Designing a nanobody against a Treponema Hpt domain protein

The target is an Hpt domain protein from Treponema: MPRSILNTVSGLDMLSGDTELYETLVDSFFAENVNDKAHFASLAENATQDKGFVSFVHKTKGSAGQIGCEALYDAALALESVLRGKEAGNEAALTRVFFKIYDETFSALRQYRKRI

The starting nanobody, numbered sequentially along its chain, is: ELQLVESGGGLVQAGGSLTVSCAASGFTISDVLMGWSRQAPGKERELVAAIAVGGLKIYADTVKGRFTISRDNAKNTLYLQMNSLKPEDTAMYYCAAFAADPDDDDNRPRTYWGQGTQVTVSG

Co-folded model of the target and the binder:
């Protein structure tokens, strides 16, 4: 079940509400992930055949979790579980959902960043 | 089960150095936001340093240039190297992880704390 696209309250929890530190983590997420995301998104469902894709999904899960991107975290977890053979599932469908939620998450993070 | 065990605290003279360690089990420390917070008597717990999933290190202004956070992924252990210690650094130092417990059906990350290790700076 999908959760919120962005829960900034959760993402600020360990940072004691320091919005400047939170923005630093958000900027790090953009810097670390945007090029890899563009690469794998260009492959669409063929991304599952690239040996680096599981690592990218895993890294996205961790990065999403630390900044409160709950829906992206869940989509990454579900996809990773299937790619690693821990759960049965449709890799192509889960990959499409993952990228859709990724795009929604980036949009929400950009809006958050602009308001401050 | 998710556990954080701090060690390495002790008594040190002002100007001295000390490294505290946090052994983690039940999760991989490089997958989550890890950090150190401290609490002095009569004060609220404050963030000292954090290390993000991608390796970005974050420090409170009061410790910048003196403290270094690091992790050893092979040992699943977080470190805080403290140099140029001052009496005001005296506190209980807590390891923290912002993680989801794999034994929890909820998948919600939350902050987990160790029991703490005492650092006392005299003099």
């Amino acid at each position: 079940m999908p959760r919120s696209i962005l829960n900034t309250v959760s993402g600020l929890d360990m940072l004691s509400g320091d919005t400047e530190l939170y923005e630093t983590l958000v900027d790090s997420f953009f810097a670390e992930n945007v090029n890899d995301k563009a690469h794998f998104a260009s492959l669409a469902e063929n991304a599952t055949q690239d040996k680096g894709f599981v690592s990218f999904v895993h890294k996205t899960k961790g990065s999403a979790g630390q900044i409160g991107c709950e829906a992206l975290y869940d989509a990454a977890l579900a996809l990773e579980s299937v790619l690693r053979g821990k759960e049965a599932g449709n890799e192509a469908a889960l990959t499409r959902v993952f990228f859709k939620i990724y795009d929604e998450t980036f949009s929400a993070l950009r809006q958050y960043r602009k308001r401050i | 089960e998710l556990q954080l065990v701090e060690s390495g605290g002790g008594l040190v003279q002002a100007g001295g150095s000390l490294t505290v360690s946090c052994a983690a089990s039940g999760f991989t420390i490089s997958d989550v936001l890890m950090g150190w917070s401290r609490q002095a008597p009569g004060k609220e717990r404050e963030l000292v340093a954090a290390i993000a999933v991608g390796g970005l290190k974050i420090y409170a202004d009061t410790v910048k240039g003196r403290f270094t956070i690091s992790r050893d992924n092979a040992k699943n252990t977080l470190y805080l190297q403290m140099n140029s210690l001052k009496p005001e650094d005296t506190a209980m130092y807590y390891c923290a992880a912002f993680a989801a417990d794999p034994d929890d059906d909820d998948n919600r990350p939350r902050t987990y704390w160790g029991q703490g290790t005492q650092v006392t700076v005299s003099g």

Every structure and binding verdict here comes from computation, not experiment.

What happens when the binder's CDR2 takes the substitution isoleucine 58 to leucine? The isoleucine rests against target Leu21.

Result: The design is more likely to bind, by the model, and becomes the incumbent, on which further substitutions are made. Leu58 lies against target Thr24 and Leu25 instead. Its shape may suit that helix, though contacts shift elsewhere too.

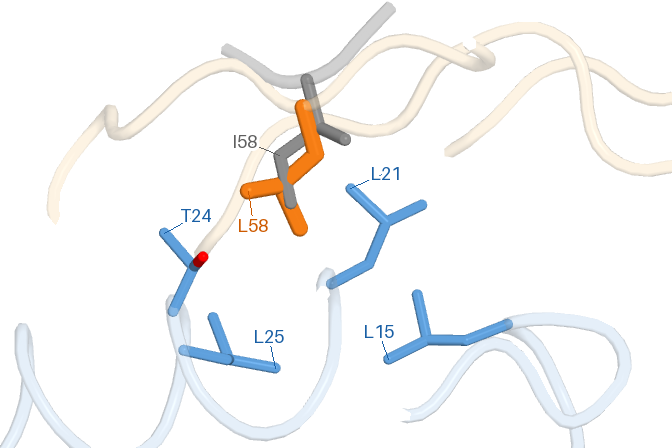
Isoleucine 58 to leucine, with the old side chain gray, the new one orange, and target Leu21, Thr24 and Leu25 blue. Dashes in these pictures mark polar contacts in a single prediction; only those that persist from model to model count as bonds in the text.

What about leucine 58 to histidine with tyrosine 59 to phenylalanine? Leu58 touches target Thr24 and Leu25, while Tyr59 grazes target Leu21.

Result: The model rates binding far less likely and cannot place the binder reliably. Polar histidine may suit this largely hydrophobic patch poorly, but no dependable contacts show it.

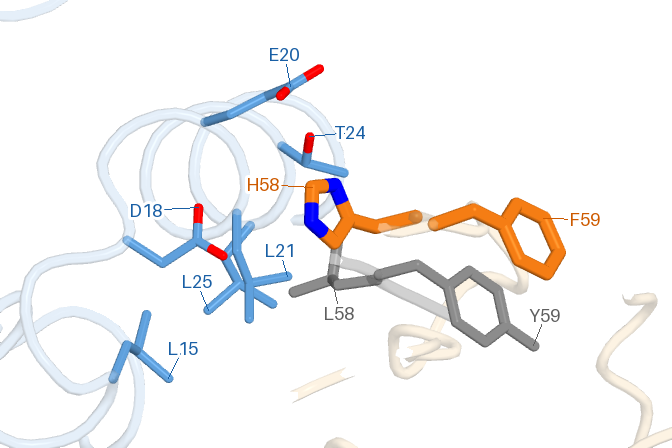
Leucine 58 to histidine and tyrosine 59 to phenylalanine, near target Leu21, Thr24 and Leu25.

How does reverting leucine 58 to isoleucine fare alongside phenylalanine 98 to arginine in CDR3? Leu58 meets target Thr24 and Leu25, and Phe98 covers target Gly65 and Gln66.

Result: Binding is predicted to be more likely, making this the incumbent. Ile58 returns to target Leu21, while Arg98 hydrogen-bonds to target Ser10 and lies along Met14. Only Arg98 now differs from the start, so it earns the credit, probably by combining a greasy stem with a polar tip.

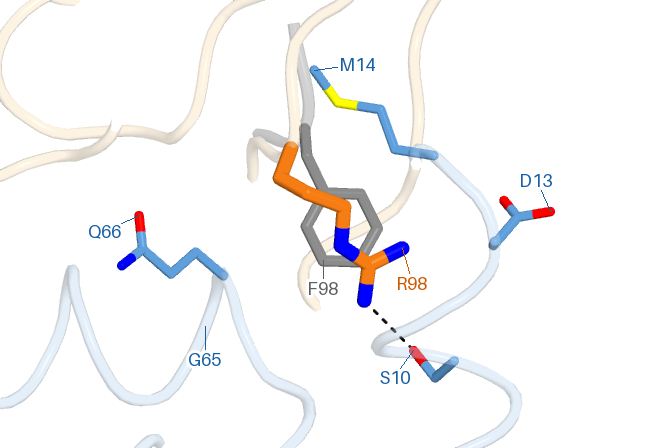
Phenylalanine 98 to arginine, among target Ser10, Met14, Gly65 and Gln66.

What follows from leucine 56 to serine with alanine 100 to isoleucine? Leu56 only brushes target Thr24 and Ser28, as Ala100 does target Tyr73.

Result: By the model, this pair is far less likely to bind. Ser56 hydrogen-bonds to target Glu32, and Ile100 reaches target Tyr73. Binder Pro109 loses that tyrosine, however, and binder Leu47 loses its backbone hydrogen bond to target Ser16, so the new contacts may displace better ones.

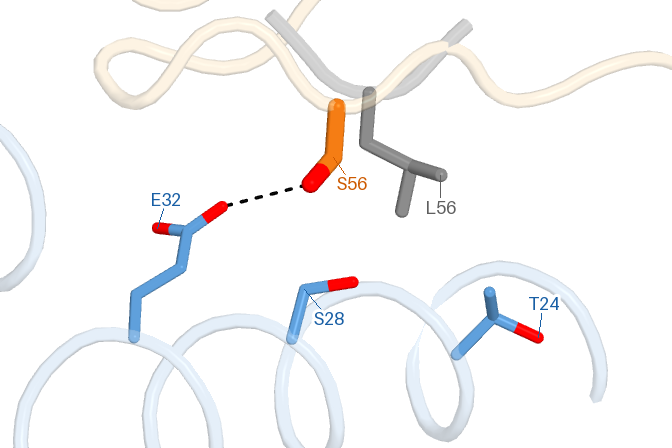
Leucine 56 to serine, with target Thr24, Ser28 and Glu32.

In CDR1, Asp31 leans on target His58 and hydrogen-bonds to it. What does aspartate 31 to leucine do?

Result: The variant is less likely to bind, by the model. Leu31 still touches the histidine, but its side chain cannot hydrogen-bond, which plausibly explains the drop.

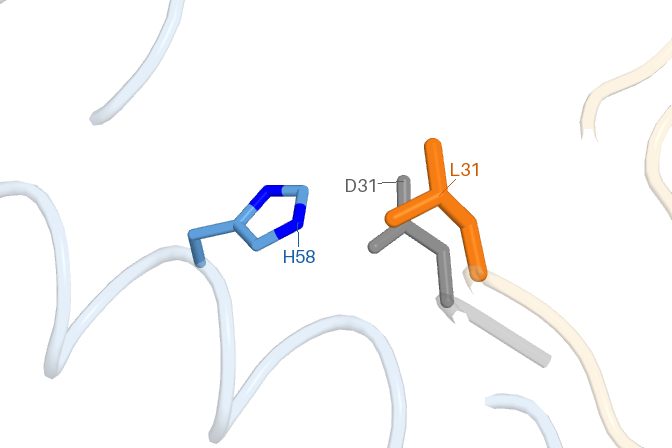
Aspartate 31 to leucine, beside target His58.

And aspartate 31 to asparagine, at that same contact with target His58?

Result: The predicted likelihood of binding is about unchanged, and the incumbent keeps Asp31. Asn31 hydrogen-bonds to the histidine's side chain and backbone, though contacts slip elsewhere. Hydrogen bonding seems to matter more here than charge.

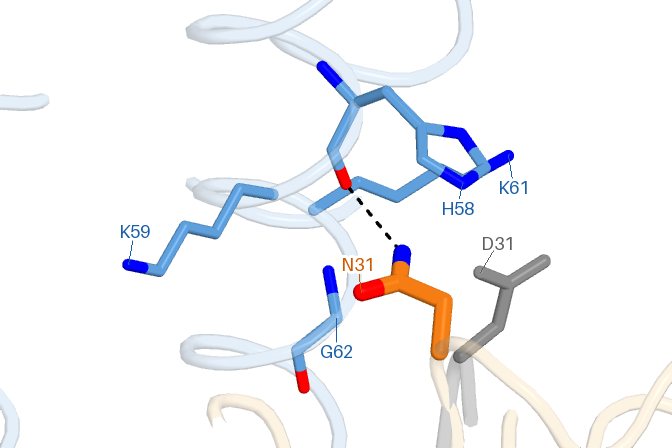
Aspartate 31 to asparagine, with target His58, Lys59, Lys61 and Gly62.

Where does isoleucine 58 to glutamine lead, paired with tyrosine 59 to phenylalanine? Ile58 sits against target Leu21, which Tyr59 just reaches.

Result: The model finds binding less likely. Gln58 keeps the leucine contact, while Phe59 has no lasting partner. An amide may be a poorer neighbor for leucine, though either substitution could be responsible.

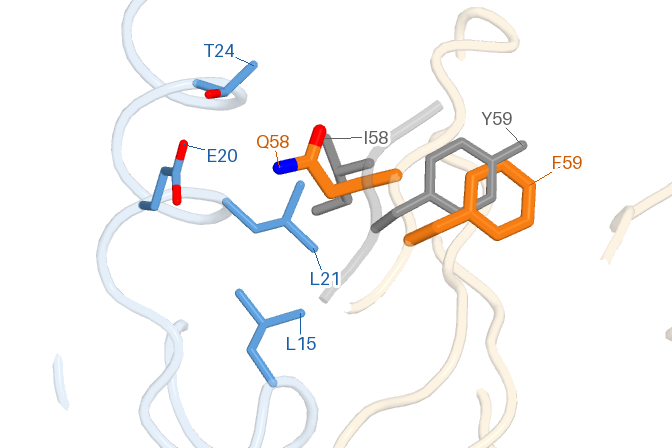
Isoleucine 58 to glutamine and tyrosine 59 to phenylalanine, near target Leu21 and Thr24.

Ala52 skims target Leu25 and Gln66, and Asn107 rests on target Leu77. What comes of alanine 52 to leucine with asparagine 107 to phenylalanine?

Result: Binding becomes far less likely in the prediction. Leu52 presses on target Leu25 and Gln66, but binder Leu33 loses target Leu25, and Phe107 only grazes target Tyr73 and Leu77. The larger Leu52 may crowd Leu33 aside.

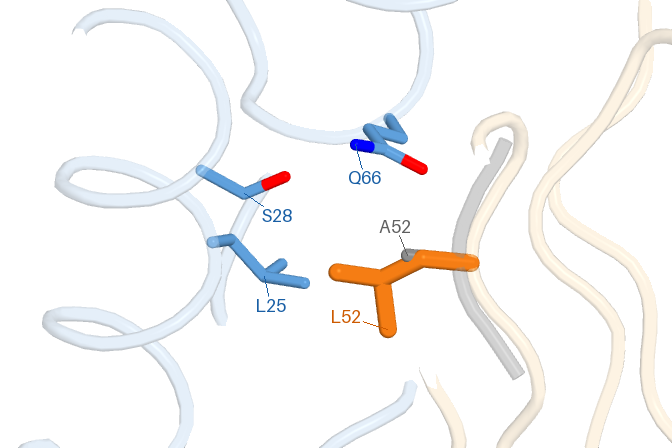
Alanine 52 to leucine, with target Leu25, Ser28 and Gln66.

What if a step adds two side chains, through glycine 35 to tryptophan and glycine 54 to glutamate? The glycines scarcely reach target Met14 and Glu32, respectively.

Result: This design is far less likely to bind, by the model. Trp35 meets target Met14, and Glu54 hydrogen-bonds to target Ser28 and Gln66 while lying against Glu32. Those adjacent negative charges may repel, and the tryptophan's bulk may explain why binder Ala96 loses target Met14.

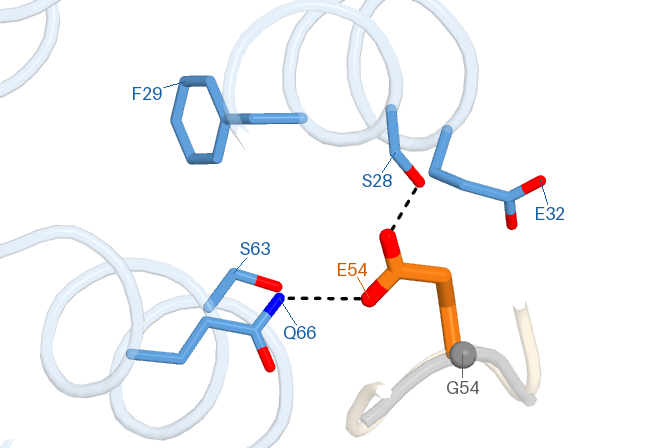
Glycine 54 to glutamate, among target Ser28, Glu32 and Gln66.

How about proline 109 to valine with threonine 111 to leucine, both in CDR3? Pro109 touches target Gly65 and Tyr73, while Thr111 hydrogen-bonds to target Asp13 and touches Met14.

Result: The model judges this more likely to bind, and both substitutions enter the incumbent. Val109 keeps the proline's partners, and Leu111 nestles against target Asp13 and Met14. Binder Arg98 gains a salt bridge to target Asp13 and a hydrogen bond to the target's Ser10 backbone. Removing the threonine may free the aspartate for arginine, but neither substitution is tested alone.

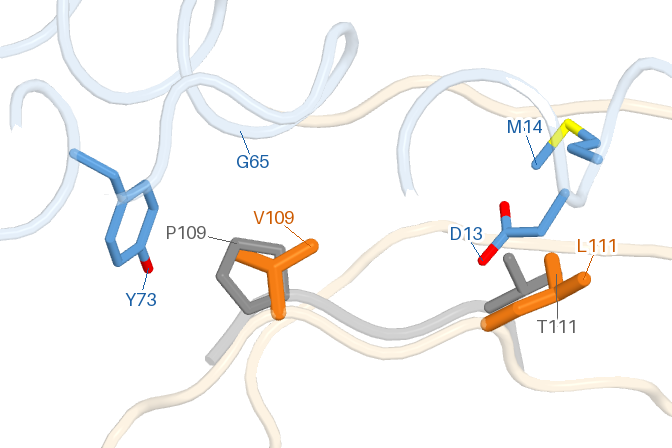
Proline 109 to valine and threonine 111 to leucine, with target Asp13, Met14, Gly65 and Tyr73.

Leu33 contacts target Met14, Leu25 and Gln66, while Ala97 hardly meets that methionine. What do leucine 33 to lysine and alanine 97 to serine bring?

Result: Binding is far less likely by the model, which finds no trustworthy arrangement of the complex. Burying a charge among hydrophobic side chains is a plausible cause.

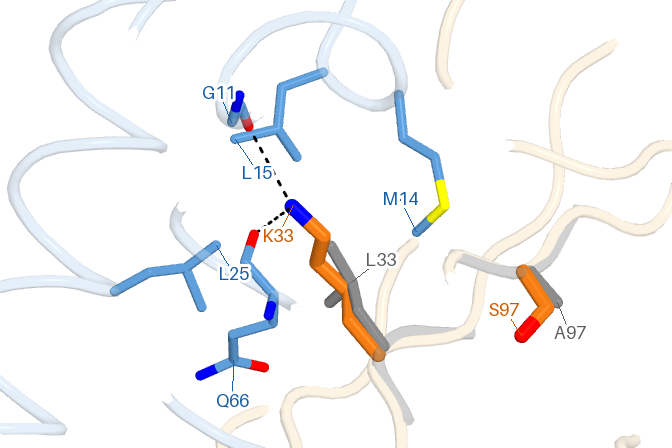
Leucine 33 to lysine and alanine 97 to serine, near target Met14, Leu25 and Gln66.

What about arginine 98 to glutamine with arginine 108 to asparagine? Arg98 bonds to target Ser10, Asp13 and the Gly65 backbone, and lies on Met14. Arg108 touches the target's similarly charged Arg3.

Result: The pair is predicted to be less likely to bind. Asn108 hydrogen-bonds to target Arg3, but Gln98 retains only the bond to the target's Ser10 backbone. Losing Arg98's network probably outweighs any relief from repulsion.

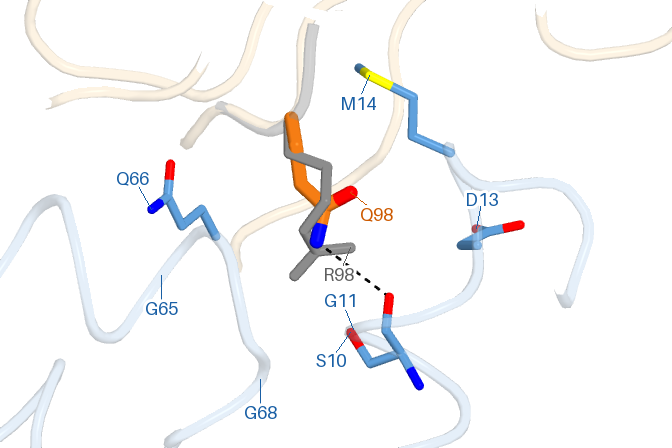
Arginine 98 to glutamine, among target Ser10, Asp13, Met14 and Gly65.

With Ile58 on target Leu21 and Arg98 in that same network, how do isoleucine 58 to leucine and arginine 98 to tryptophan fare?

Result: They leave the design far less likely to bind, by the model. Leu58 touches target Leu21 and Thr24. Trp98 covers target Met14 and Leu15 and bonds to the methionine's backbone, but the salt bridge is gone. Since Leu58 helps in the first step, tryptophan is the likelier cause.

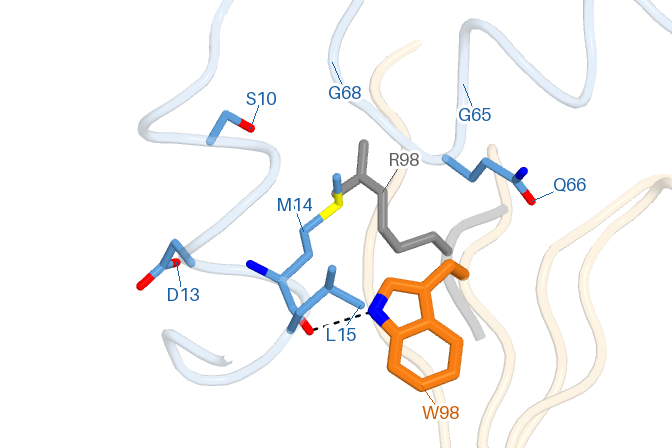
Arginine 98 to tryptophan, with target Ser10, Asp13, Met14 and Leu15.

What is the effect of leucine 33 to threonine with tyrosine 59 to phenylalanine? Leu33 spans target Met14, Leu25 and Gln66, and Tyr59 brushes target Leu21.

Result: The model makes binding far less likely. Thr33 keeps target Met14 and hydrogen-bonds to Gln66 but misses Leu25, and Phe59 finds no stable contact. Threonine may be too short for the patch.

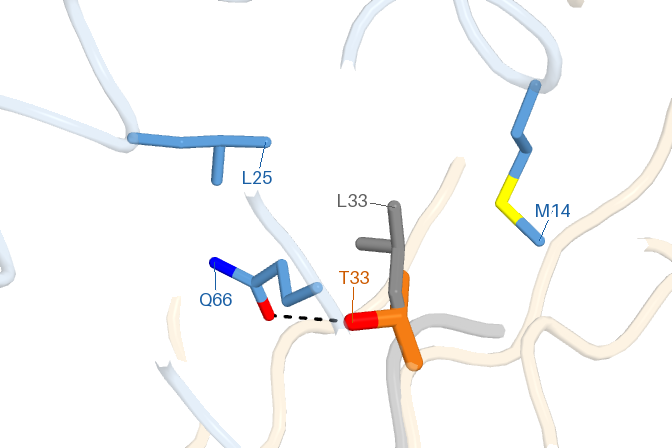
Leucine 33 to threonine, with target Met14, Leu25 and Gln66.

And if leucine 33 to threonine comes instead with isoleucine 58 to phenylalanine? Leu33 starts on that same patch, and Ile58 on target Leu21.

Result: Again, binding is predicted to be far less likely. Phe58 spreads across target Leu21, Thr24 and Leu25, while Thr33 bonds to target Gln66 and still misses Leu25. Both threonine designs also pull binder Ala96 off target Met14, which casts suspicion on the shared substitution without isolating it.

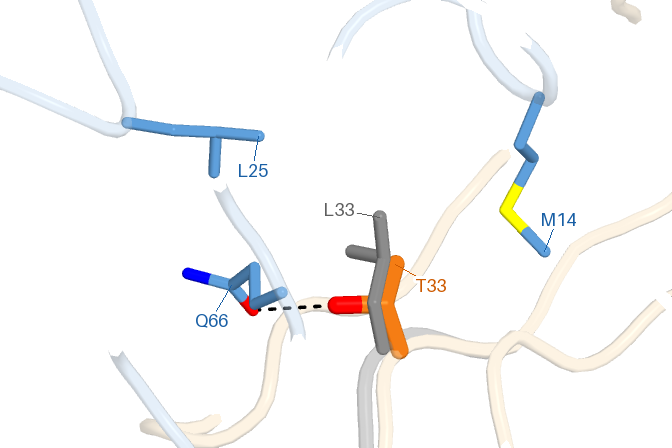
Leucine 33 to threonine, beside target Met14, Leu25 and Gln66.

Asp31 hydrogen-bonds to target His58, and Leu111 rests on target Asp13 and Met14. What happens with aspartate 31 to glycine and leucine 111 to valine?

Result: The design is less likely to bind, by the model. Gly31 merely grazes target Gly62. Val111 keeps both partners, but binder Arg98 loses its salt bridge. Either lost polar contact could account for the decline.

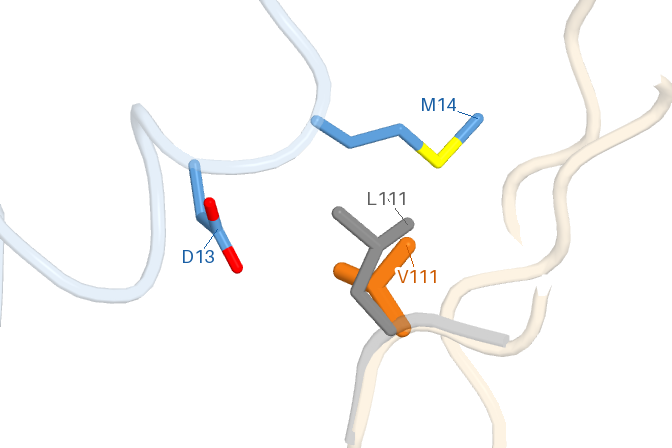
Leucine 111 to valine, with target Asp13 and Met14.

The best design overall carries phenylalanine 98 to arginine, proline 109 to valine and threonine 111 to leucine. By the model, it is far more likely to bind than the starting nanobody, and its interface is confidently predicted.

Its sequence is: ELQLVESGGGLVQAGGSLTVSCAASGFTISDVLMGWSRQAPGKERELVAAIAVGGLKIYADTVKGRFTISRDNAKNTLYLQMNSLKPEDTAMYYCAARAADPDDDDNRVRLYWGQGTQVTVSG

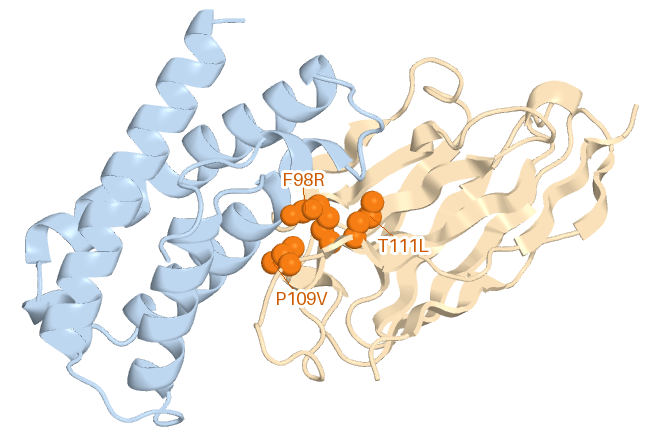
The final complex, with the target pale blue, the binder pale orange, and side chains that differ from the start as orange spheres.

What, then, does this target want? The predictions favor hydrophobic cover for target Met14 and Leu25, with binder Leu33 spanning both and Ala96 and Leu111 flanking the methionine. They favor arginine at binder position 98, reaching target Ser10, Asp13 and Gly65. Binder Val109, against target Gly65 and Tyr73, is supported only in combination with Leu111.

Binder position 31 does best with a hydrogen-bonding partner for target His58, either aspartate or asparagine, and position 58 with isoleucine or leucine. Binder Leu47 and Val53, never varied, supply backbone hydrogen bonds to target Ser16 and Gln66.

The predictions disfavor designs with polar or charged residues at binder positions 33 and 58, or added bulk at 35, 52 and 54, though that evidence comes from paired substitutions. Extra contacts alone are a poor guide, since several designs gain them, give up existing ones and are predicted to be far less likely to bind.